# Redesigning a nanobody against AriR

The target is the two-component-system connector protein AriR from Enterobacteriaceae.

Target sequence: MQTQPIIASLSDKTLENFFSRSGEAMAEEAKLLGDVAQEMLAVGMPLTNKNLIICLIKSLDCAEGVVQADIIRKTLEIVVSHTSDDF

Starting nanobody, numbered sequentially along the chain: QVQLQESGGGLVQAGGSLRLSCAASGNTSNILNMGWYRQAPGKEREFVAGIFLSGNTKYADSVKGRFTISRDNAKNTVYLQMNSLKPEDTAVYYCAVKRVDEDSDDGLEDYWGQGTQVTVSS

Folding the sequences together gives this model.
């Protein structure tokens, strides 16, 4: 998966590096994260890991079906793992 | 607030097995991961195993192949199956939960259990 350009604008460069190295394995997660970040920009929300987590939780509450929910959960795992130095 | 109740610790001979349980109660919405840490006397607390909301798992190198973490989402309970136990595994084992907290600086808050003693005799 090509990393969406907006992922490069995130405050956490380790996320950009992760998605760049993941290729097609995390394509849906990278797309979701990019879509969330674009919505955050549209409403003037800072592109921080904290705000990404909050927005992803809201998306999970509204998810339609198991497949979408799984993509959101995996994206959350990635962001949380790059936000905390422990597990 | 989240309350964590560990169980399953005890004394076991080297080579034996134990199964730890940790039940989460209270405000269990928006739990992002659950896991186990341990602390041996005179040592720093160290990560053992974790399970993410996605179902993915992570293990410390020292326990890979011997320990298995699993979760029952309906009961908000995480388990640690510990096989082929060694005296080096002797420690207090702590259940930990990471939850979303919009008021914190990084959006995350950790909750810890009281710990359960595991003692492996040679």
């Amino acid at each position: 998966m090509q990393t969406q350009p907006i992922i490069a604008s995130l405050s956490d460069k380790t996320l950009e590096n992760f998605f760049s190295r993941s290729g097609e394995a995390m394509a849906e997660e990278a797309k979701l994260l990019g879509d969330v970040a674009q919505e955050m920009l549209a409403v003037g929300m800072p592109l921080t890991n904290k705000n990404l987590i909050i927005c992803l939780i809201k998306s999970l509450d509204c998810a339609e079906g198991v497949v979408q929910a799984d993509i959101i959960r995996k994206t959350l795992e990635i962001v949380v793992s790059h936000t905390s130095d422990d597990f | 607030q989240v309350q964590l109740q560990e169980s399953g610790g005890g004394l076991v001979q080297a080579g034996g097995s134990l199964r730890l349980s940790c039940a989460a109660s209270g405000n269990t919405s928006n739990i992002l991961n659950m896991g186990w840490y341990r602390q041996a006397p005179g040592k720093e607390r160290e990560f053992v195993a974790g399970i993410f909301l996605s179902g993915n798992t992570k293990y410390a190198d020292s326990v890979k192949g011997r320990f298995t973490i699993s979760r029952d989402n309906a009961k908000n309970t995480v388990y640690l199956q510990m096989n082929s136990l060694k005296p080096e595994d002797t420690a207090v084992y702590y259940c930990a939960v990471k939850r979303v907290d919009e008021d914190s600086d990084d959006g995350l808050e950790d909750y810890w259990g009281q710990g359960t003693q595991v003692t492996v005799s040679s």

Every structure and binding outcome here is computed, and none comes from measurement.

## Leucine 32 to arginine, lysine 98 to tyrosine

In the starting nanobody, our first parent, Leu32 grazes target Ile53, Ile57 and Val80, while Lys98 forms a salt bridge with target Asp86. With both replaced, the variant ranks far lower and is dropped. It has no reliable pose, but burying a charge and losing the salt bridge are both plausible costs.

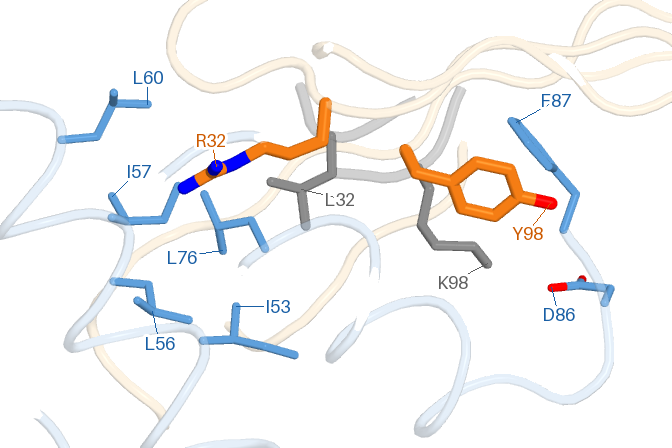
The Arg32 and Tyr98 replacements overlaid on the parent's pose near target Ile53, Ile57 and Asp86, with old side chains gray, new ones orange and target residues blue. Each close-up shows one of several predicted models, with close polar atoms joined by dashes; a bond that most other predictions lack is treated as absent in the text.

## Aspartate 105 to proline, aspartate 106 to serine

Both CDR3 aspartates brush target Lys50, and Asp106 also skims target Ile53 and Thr83. Predicted binding is improved, and this becomes the parent. The new residues keep those light contacts, while binder Val100 gains packing against target Ile53. A stiffer or less negative loop may be responsible.

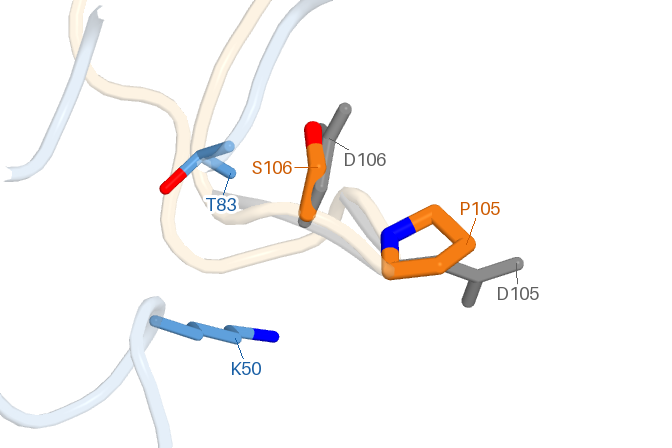
The Pro105 and Ser106 replacements beside target Lys50 and Thr83.

## Leucine 108 to phenylalanine

Leu108 in CDR3 rests against target Ile53, Val80 and Thr83. Predicted binding is essentially unchanged, so leucine stays. The ring trades target Val80 for Ser84; binder Leu32 and Lys98 pick up Val80, but the salt bridge to target Asp86 is lost. Gains and losses may cancel.

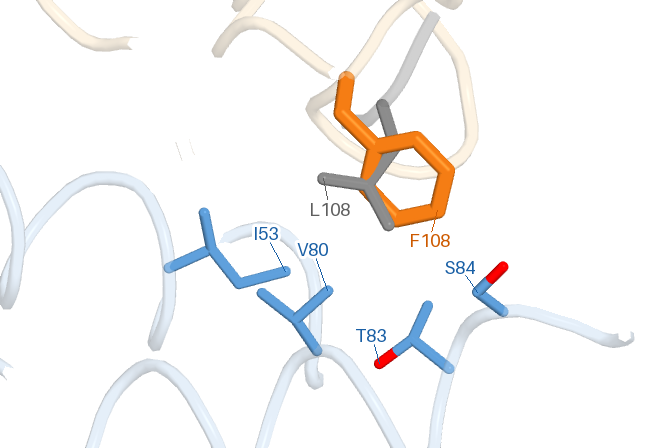
The Phe108 replacement among target Ile53, Val80, Thr83 and Ser84.

## Glutamate 102 to leucine, aspartate 103 to serine

In CDR3, Glu102 lies against target Ile54 and makes a backbone hydrogen bond to target Lys50, which binder Asp103 just reaches. The calculation strongly disfavors this step and gives no dependable pose. Removing both acids may cost attraction to that lysine.

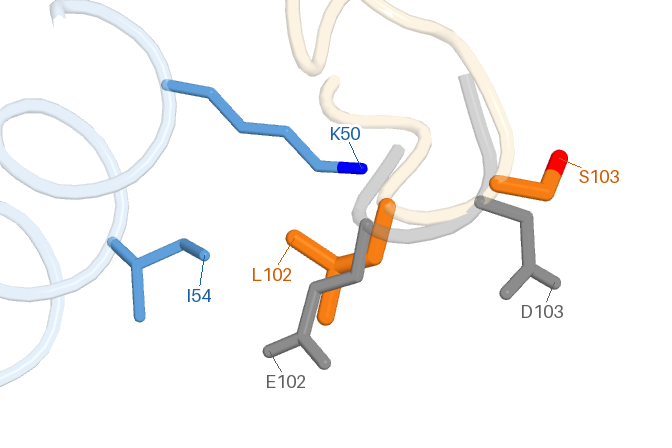
The Leu102 and Ser103 replacements with target Lys50 and Ile54.

## Methionine 34 to threonine

Met34 in CDR1 makes only marginal contact with target Phe87. The variant ranks about level with the parent and is not kept. Thr34 is equally peripheral. Binder Tyr37 gains a hydrogen bond to target Asp86, perhaps offset by lost packing at binder Val100 and Leu108.

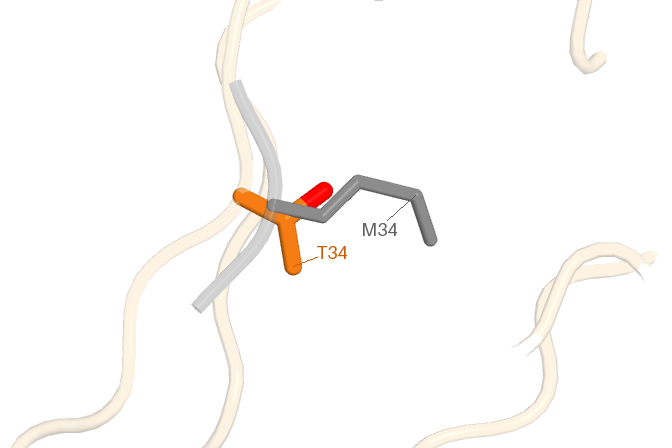
The Thr34 replacement, with no target residue close enough to draw.

## Lysine 98 to glutamine, glutamate 102 to phenylalanine, leucine 108 to isoleucine

In the parent's CDR3, Lys98 bonds to target Ser84 and Asp86, Glu102 meets target Lys50 and Ile54, and Leu108 covers target Ile53, Val80 and Thr83. Predicted affinity decreases sharply. No credible complex emerges; glutamine cannot preserve the salt bridge, but any of these replacements could contribute.

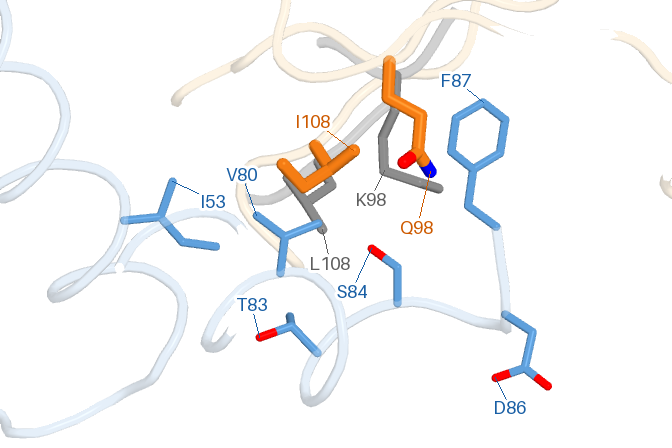
The Gln98 and Ile108 replacements near target Ile53, Val80, Ser84 and Asp86.

## Glycine 50 to tyrosine

Gly50 in CDR2 lies just within reach of target Phe87. Tyrosine here is expected to hurt badly, and the nanobody can no longer be placed with confidence. The likely reason is steric: glycine leaves room for the target's ring, and tyrosine would fill it.

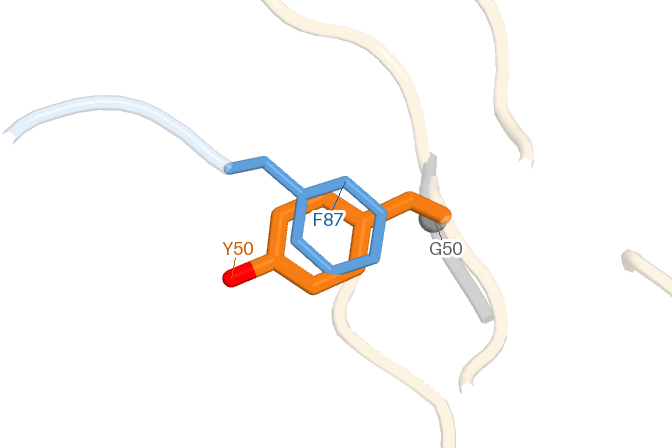
The Tyr50 replacement overlaid on the parent's pose beside target Phe87.

## Asparagine 33 to isoleucine

Asn33 in CDR1 sits against target Phe87. This step ranks lower, so asparagine stays. Isoleucine keeps the contact, and binder Tyr37 even joins it on the ring, so the contacts do not explain the loss.

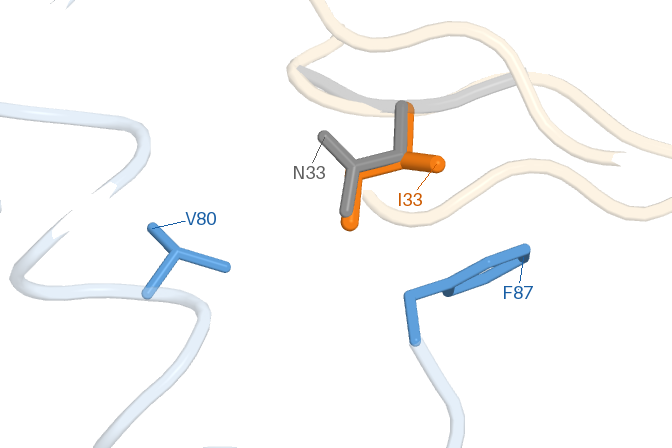
The Ile33 replacement with target Val80 and Phe87.

## Glutamate 109 to lysine

Glu109 in CDR3 has no persistent contact with AriR. With lysine, predicted affinity increases, and the variant becomes the parent. Lys109 has no steady target partner either. The effect may be electrostatic, since the reversal makes an acidic loop less negative as it faces the target's acidic tail.

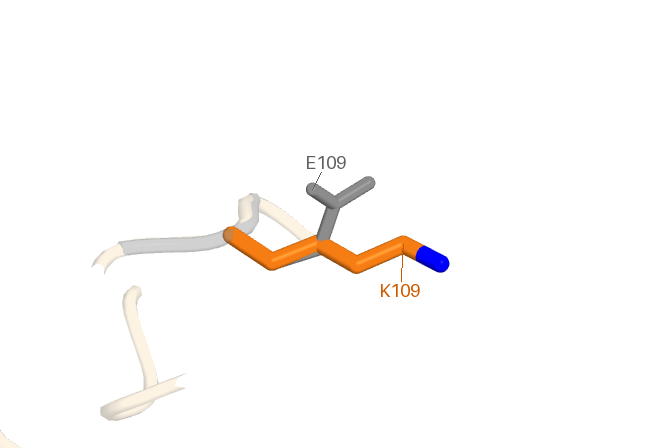
The Lys109 replacement, with no target residue near enough to show.

## Proline 105 to aspartate, serine 106 to aspartate, lysine 109 to threonine

Binder Pro105 and Ser106 skim target Lys50, the serine also brushing target Ile53 and Thr83, while binder Lys109 makes no lasting contact. Predicted binding is greatly reduced, and the parent stands. Asp106 actually packs more closely against target Thr83, so the cost may lie in restored negative charge or loop flexibility.

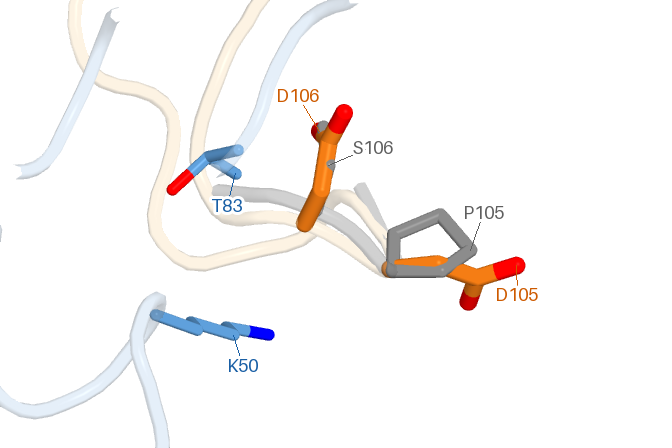
The Asp105 and Asp106 replacements beside target Lys50 and Thr83.

## Leucine 32 to phenylalanine, leucine 53 to tyrosine, asparagine 56 to histidine

Leu32 in CDR1 grazes target Ile57 and Val80. In CDR2, Leu53 leans on target Arg73 and Asn56 hydrogen-bonds to target Glu77. The combination ranks far below the parent and yields no trustworthy pose. Three larger rings may be too much against the target helices.

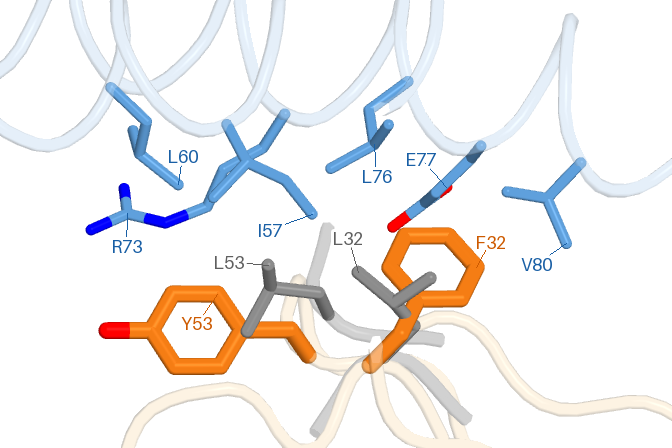
The Phe32 and Tyr53 replacements near target Ile57, Arg73, Leu76 and Val80.

## Serine 104 to isoleucine

Ser104 in CDR3 hydrogen-bonds through its backbone to target Lys50. Isoleucine is disfavored by the calculation. The bond survives, but binder Asn30 loses its packing against target Ile57, as does binder Leu108 against target Val80. A branched side chain may reshape the loop and shift the nanobody.

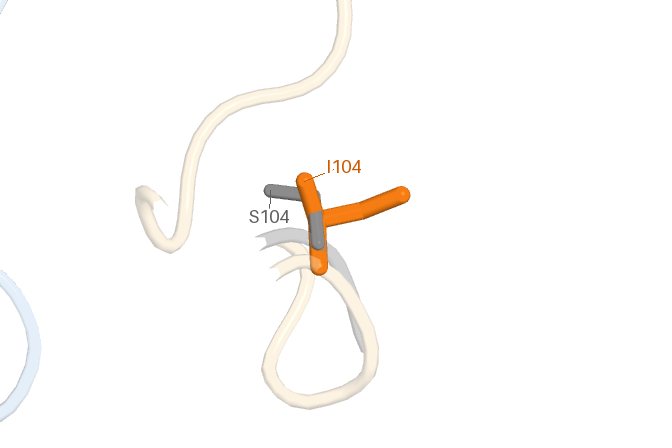
The Ile104 replacement, with no target residue within drawing range.

## Asparagine 30 to aspartate, phenylalanine 52 to histidine, asparagine 56 to serine

Asn30 in CDR1 touches target Ile57. In CDR2, Phe52 lies against target Glu77 and Phe87, and Asn56 hydrogen-bonds to that glutamate. This variant ranks higher and is carried forward as the parent.

Ser56 now bonds to target Lys74 as well as Glu77. Asp30 and His52 keep their predecessors' packing, although the aspartate sits near the like charge of target Asp61. The added hydrogen bond is a plausible source of the gain, but this step does not isolate it.

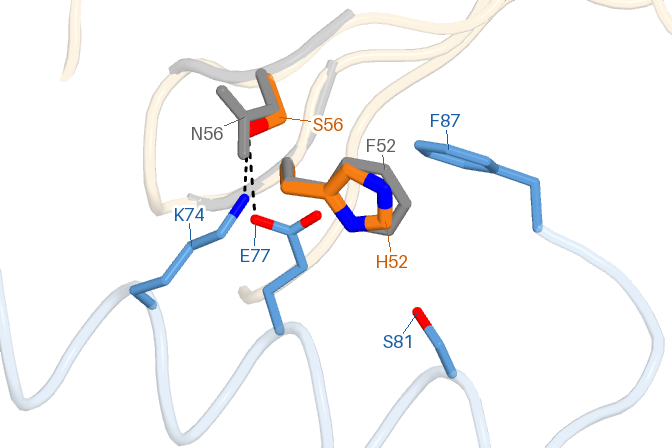
The His52 and Ser56 replacements with target Lys74, Glu77 and Phe87.

## Serine 104 to leucine, serine 106 to valine, aspartate 110 to methionine

In CDR3, the Ser104 backbone bonds to target Lys50, Ser106 brushes target Lys50, Ile53 and Thr83, and Asp110 lies near target Asp86. Predicted affinity decreases steeply, leaving no reliable pose. Any relief of charge repulsion is apparently outweighed, perhaps because these loop positions suit polar residues.

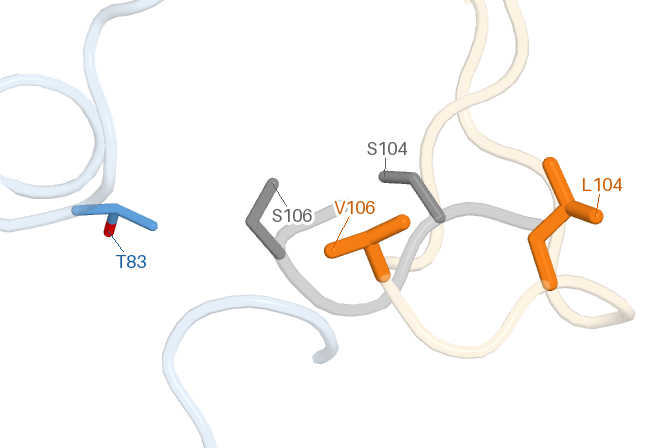
The Leu104 and Val106 replacements with target Thr83.

## Histidine 52 to phenylalanine

Binder His52 contacts target Glu77 and Phe87. Restoring phenylalanine leaves predicted binding about the same, and histidine is retained. The ring has the same partners, though binder Lys98 loses its salt bridge to target Asp86. Either ring seems to serve, suggesting that the earlier gain came from binder position 30, 56 or both.

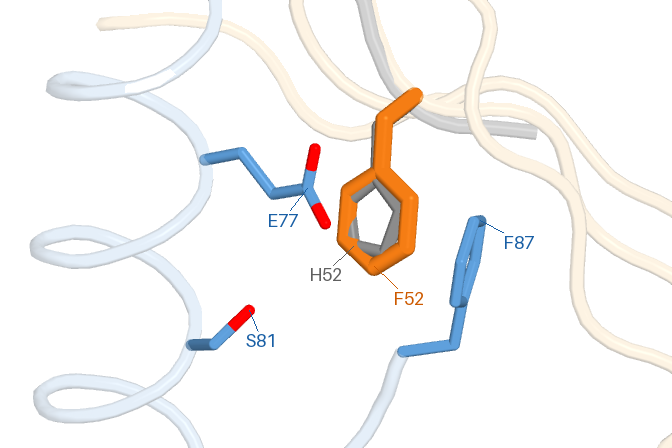
The Phe52 replacement near target Glu77, Ser81 and Phe87.

## Leucine 53 to lysine, serine 104 to glycine, leucine 108 to isoleucine

Binder Leu53 rests on target Arg73, Ser104 bonds to target Lys50, and Leu108 covers target Ile53, Val80 and Thr83. Together the replacements are expected to hurt greatly, and no convincing pose results. Lysine beside arginine, a looser loop and altered branching are all possible causes.

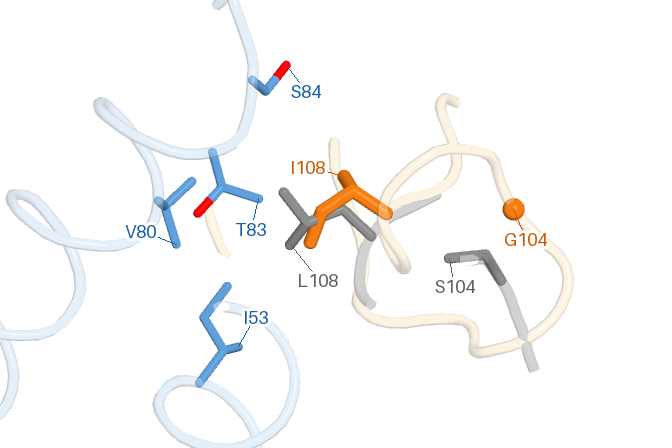
The Gly104 and Ile108 replacements overlaid on the parent's pose near target Ile53, Val80 and Thr83.

## Glycine 50 to glutamate, isoleucine 51 to valine, serine 54 to threonine

In CDR2, Gly50 and Ile51 lightly touch target Phe87, while Ser54 lies against target Arg73 and Lys74 and hydrogen-bonds to target Glu77. The variant ranks much lower. Thr54 keeps the serine's contacts, but Glu50 and Val51 make no steady ones. Binder Phe47 and His52 both lose their packing with target Phe87, suggesting that glutamate displaces the ring.

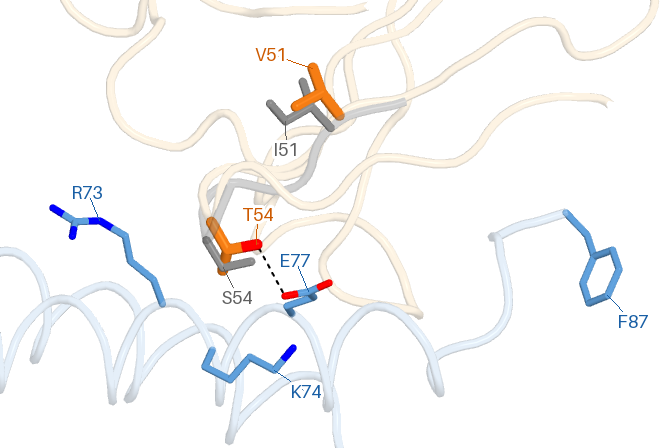
The Val51 and Thr54 replacements with target Arg73, Lys74, Glu77 and Phe87.

## Serine 56 to asparagine, lysine 58 to arginine

Ser56 in CDR2 bridges target Lys74 and Glu77, and binder Lys58 flanks target Phe87. Predicted binding is sharply reduced. Asn56 bonds only to the glutamate, Arg58 turns to the backbone of target Asp86, and binder His52 leaves target Phe87. Binder Asn33 and Tyr37 gain contacts with that phenylalanine, apparently without compensating.

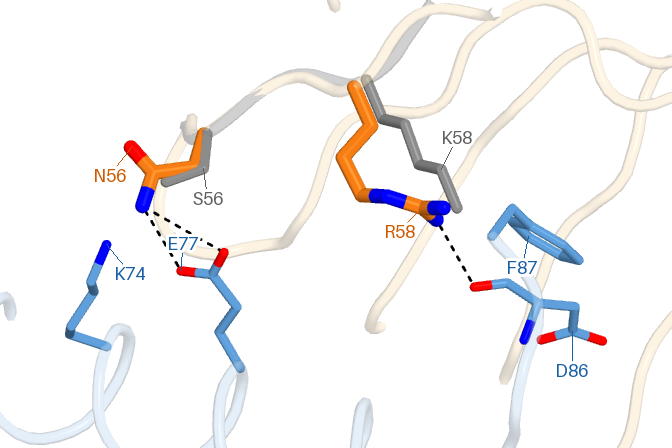
The Asn56 and Arg58 replacements near target Lys74, Glu77, Asp86 and Phe87.

## Glycine 50 to isoleucine, serine 106 to tyrosine, aspartate 110 to tyrosine

Binder Gly50 borders target Phe87, Ser106 skims target Lys50, Ile53 and Thr83, and Asp110 neighbors target Asp86. This step is strongly disfavored, and the parent stays. With no dependable pose the cause is uncertain, though crowding would fit the other replacements of Gly50.

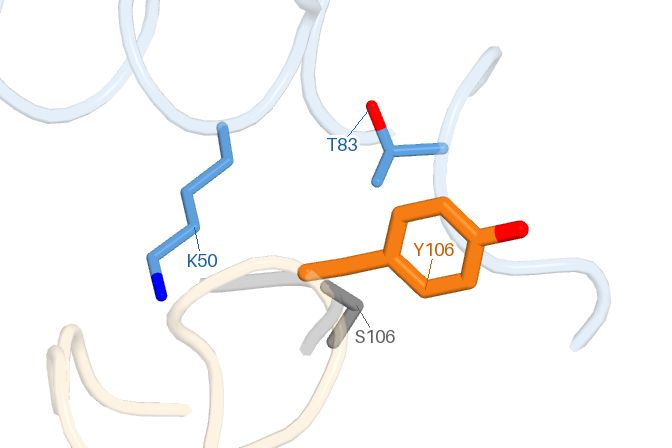
The Tyr106 replacement overlaid on the parent's pose beside target Lys50 and Thr83.

## The resulting design and what AriR wants

The best design carries Asp30, His52, Ser56, Pro105, Ser106 and Lys109. It ranks far higher than the start, and its interface is predicted with confidence.

Final sequence: QVQLQESGGGLVQAGGSLRLSCAASGNTSDILNMGWYRQAPGKEREFVAGIHLSGSTKYADSVKGRFTISRDNAKNTVYLQMNSLKPEDTAVYYCAVKRVDEDSPSGLKDYWGQGTQVTVSS

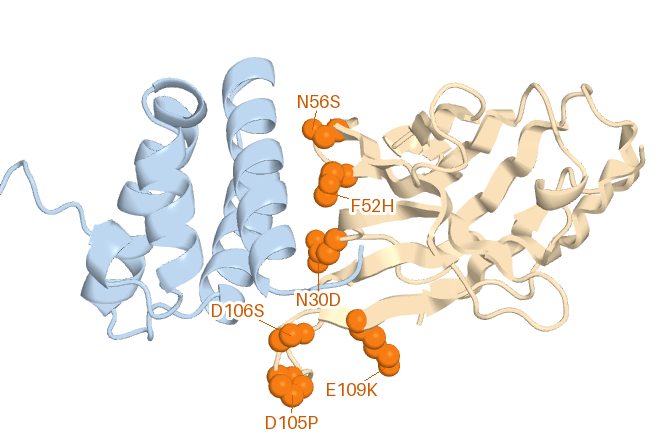
The whole final complex, with the target pale blue, the binder pale orange and side chains that differ from the start as orange spheres.

The predictions favor a binder that cups the target's terminal Phe87 with Asn33, Phe47, Lys58 and either histidine or phenylalanine at 52, while Gly50 leaves room. Beside this pocket, they favor small hydrogen-bonding residues at binder positions 54 and 56 for target Glu77 and Lys74, with Leu53 against target Arg73.

Binder Leu32, Val100 and Leu108 supply aliphatic cover for target Leu76, Ile53 and Val80. Binder Lys98 pairs with target Asp86, and the backbone at binder positions 102 and 104 holds target Lys50.

The calculation also favors shedding acids at binder positions 105, 106 and 109, which make little or no contact, but not at 102 and 103 together. It disfavors bulk at binder position 50, isoleucine at 33 or 104, and several hydrophobic replacements made at once in CDR3.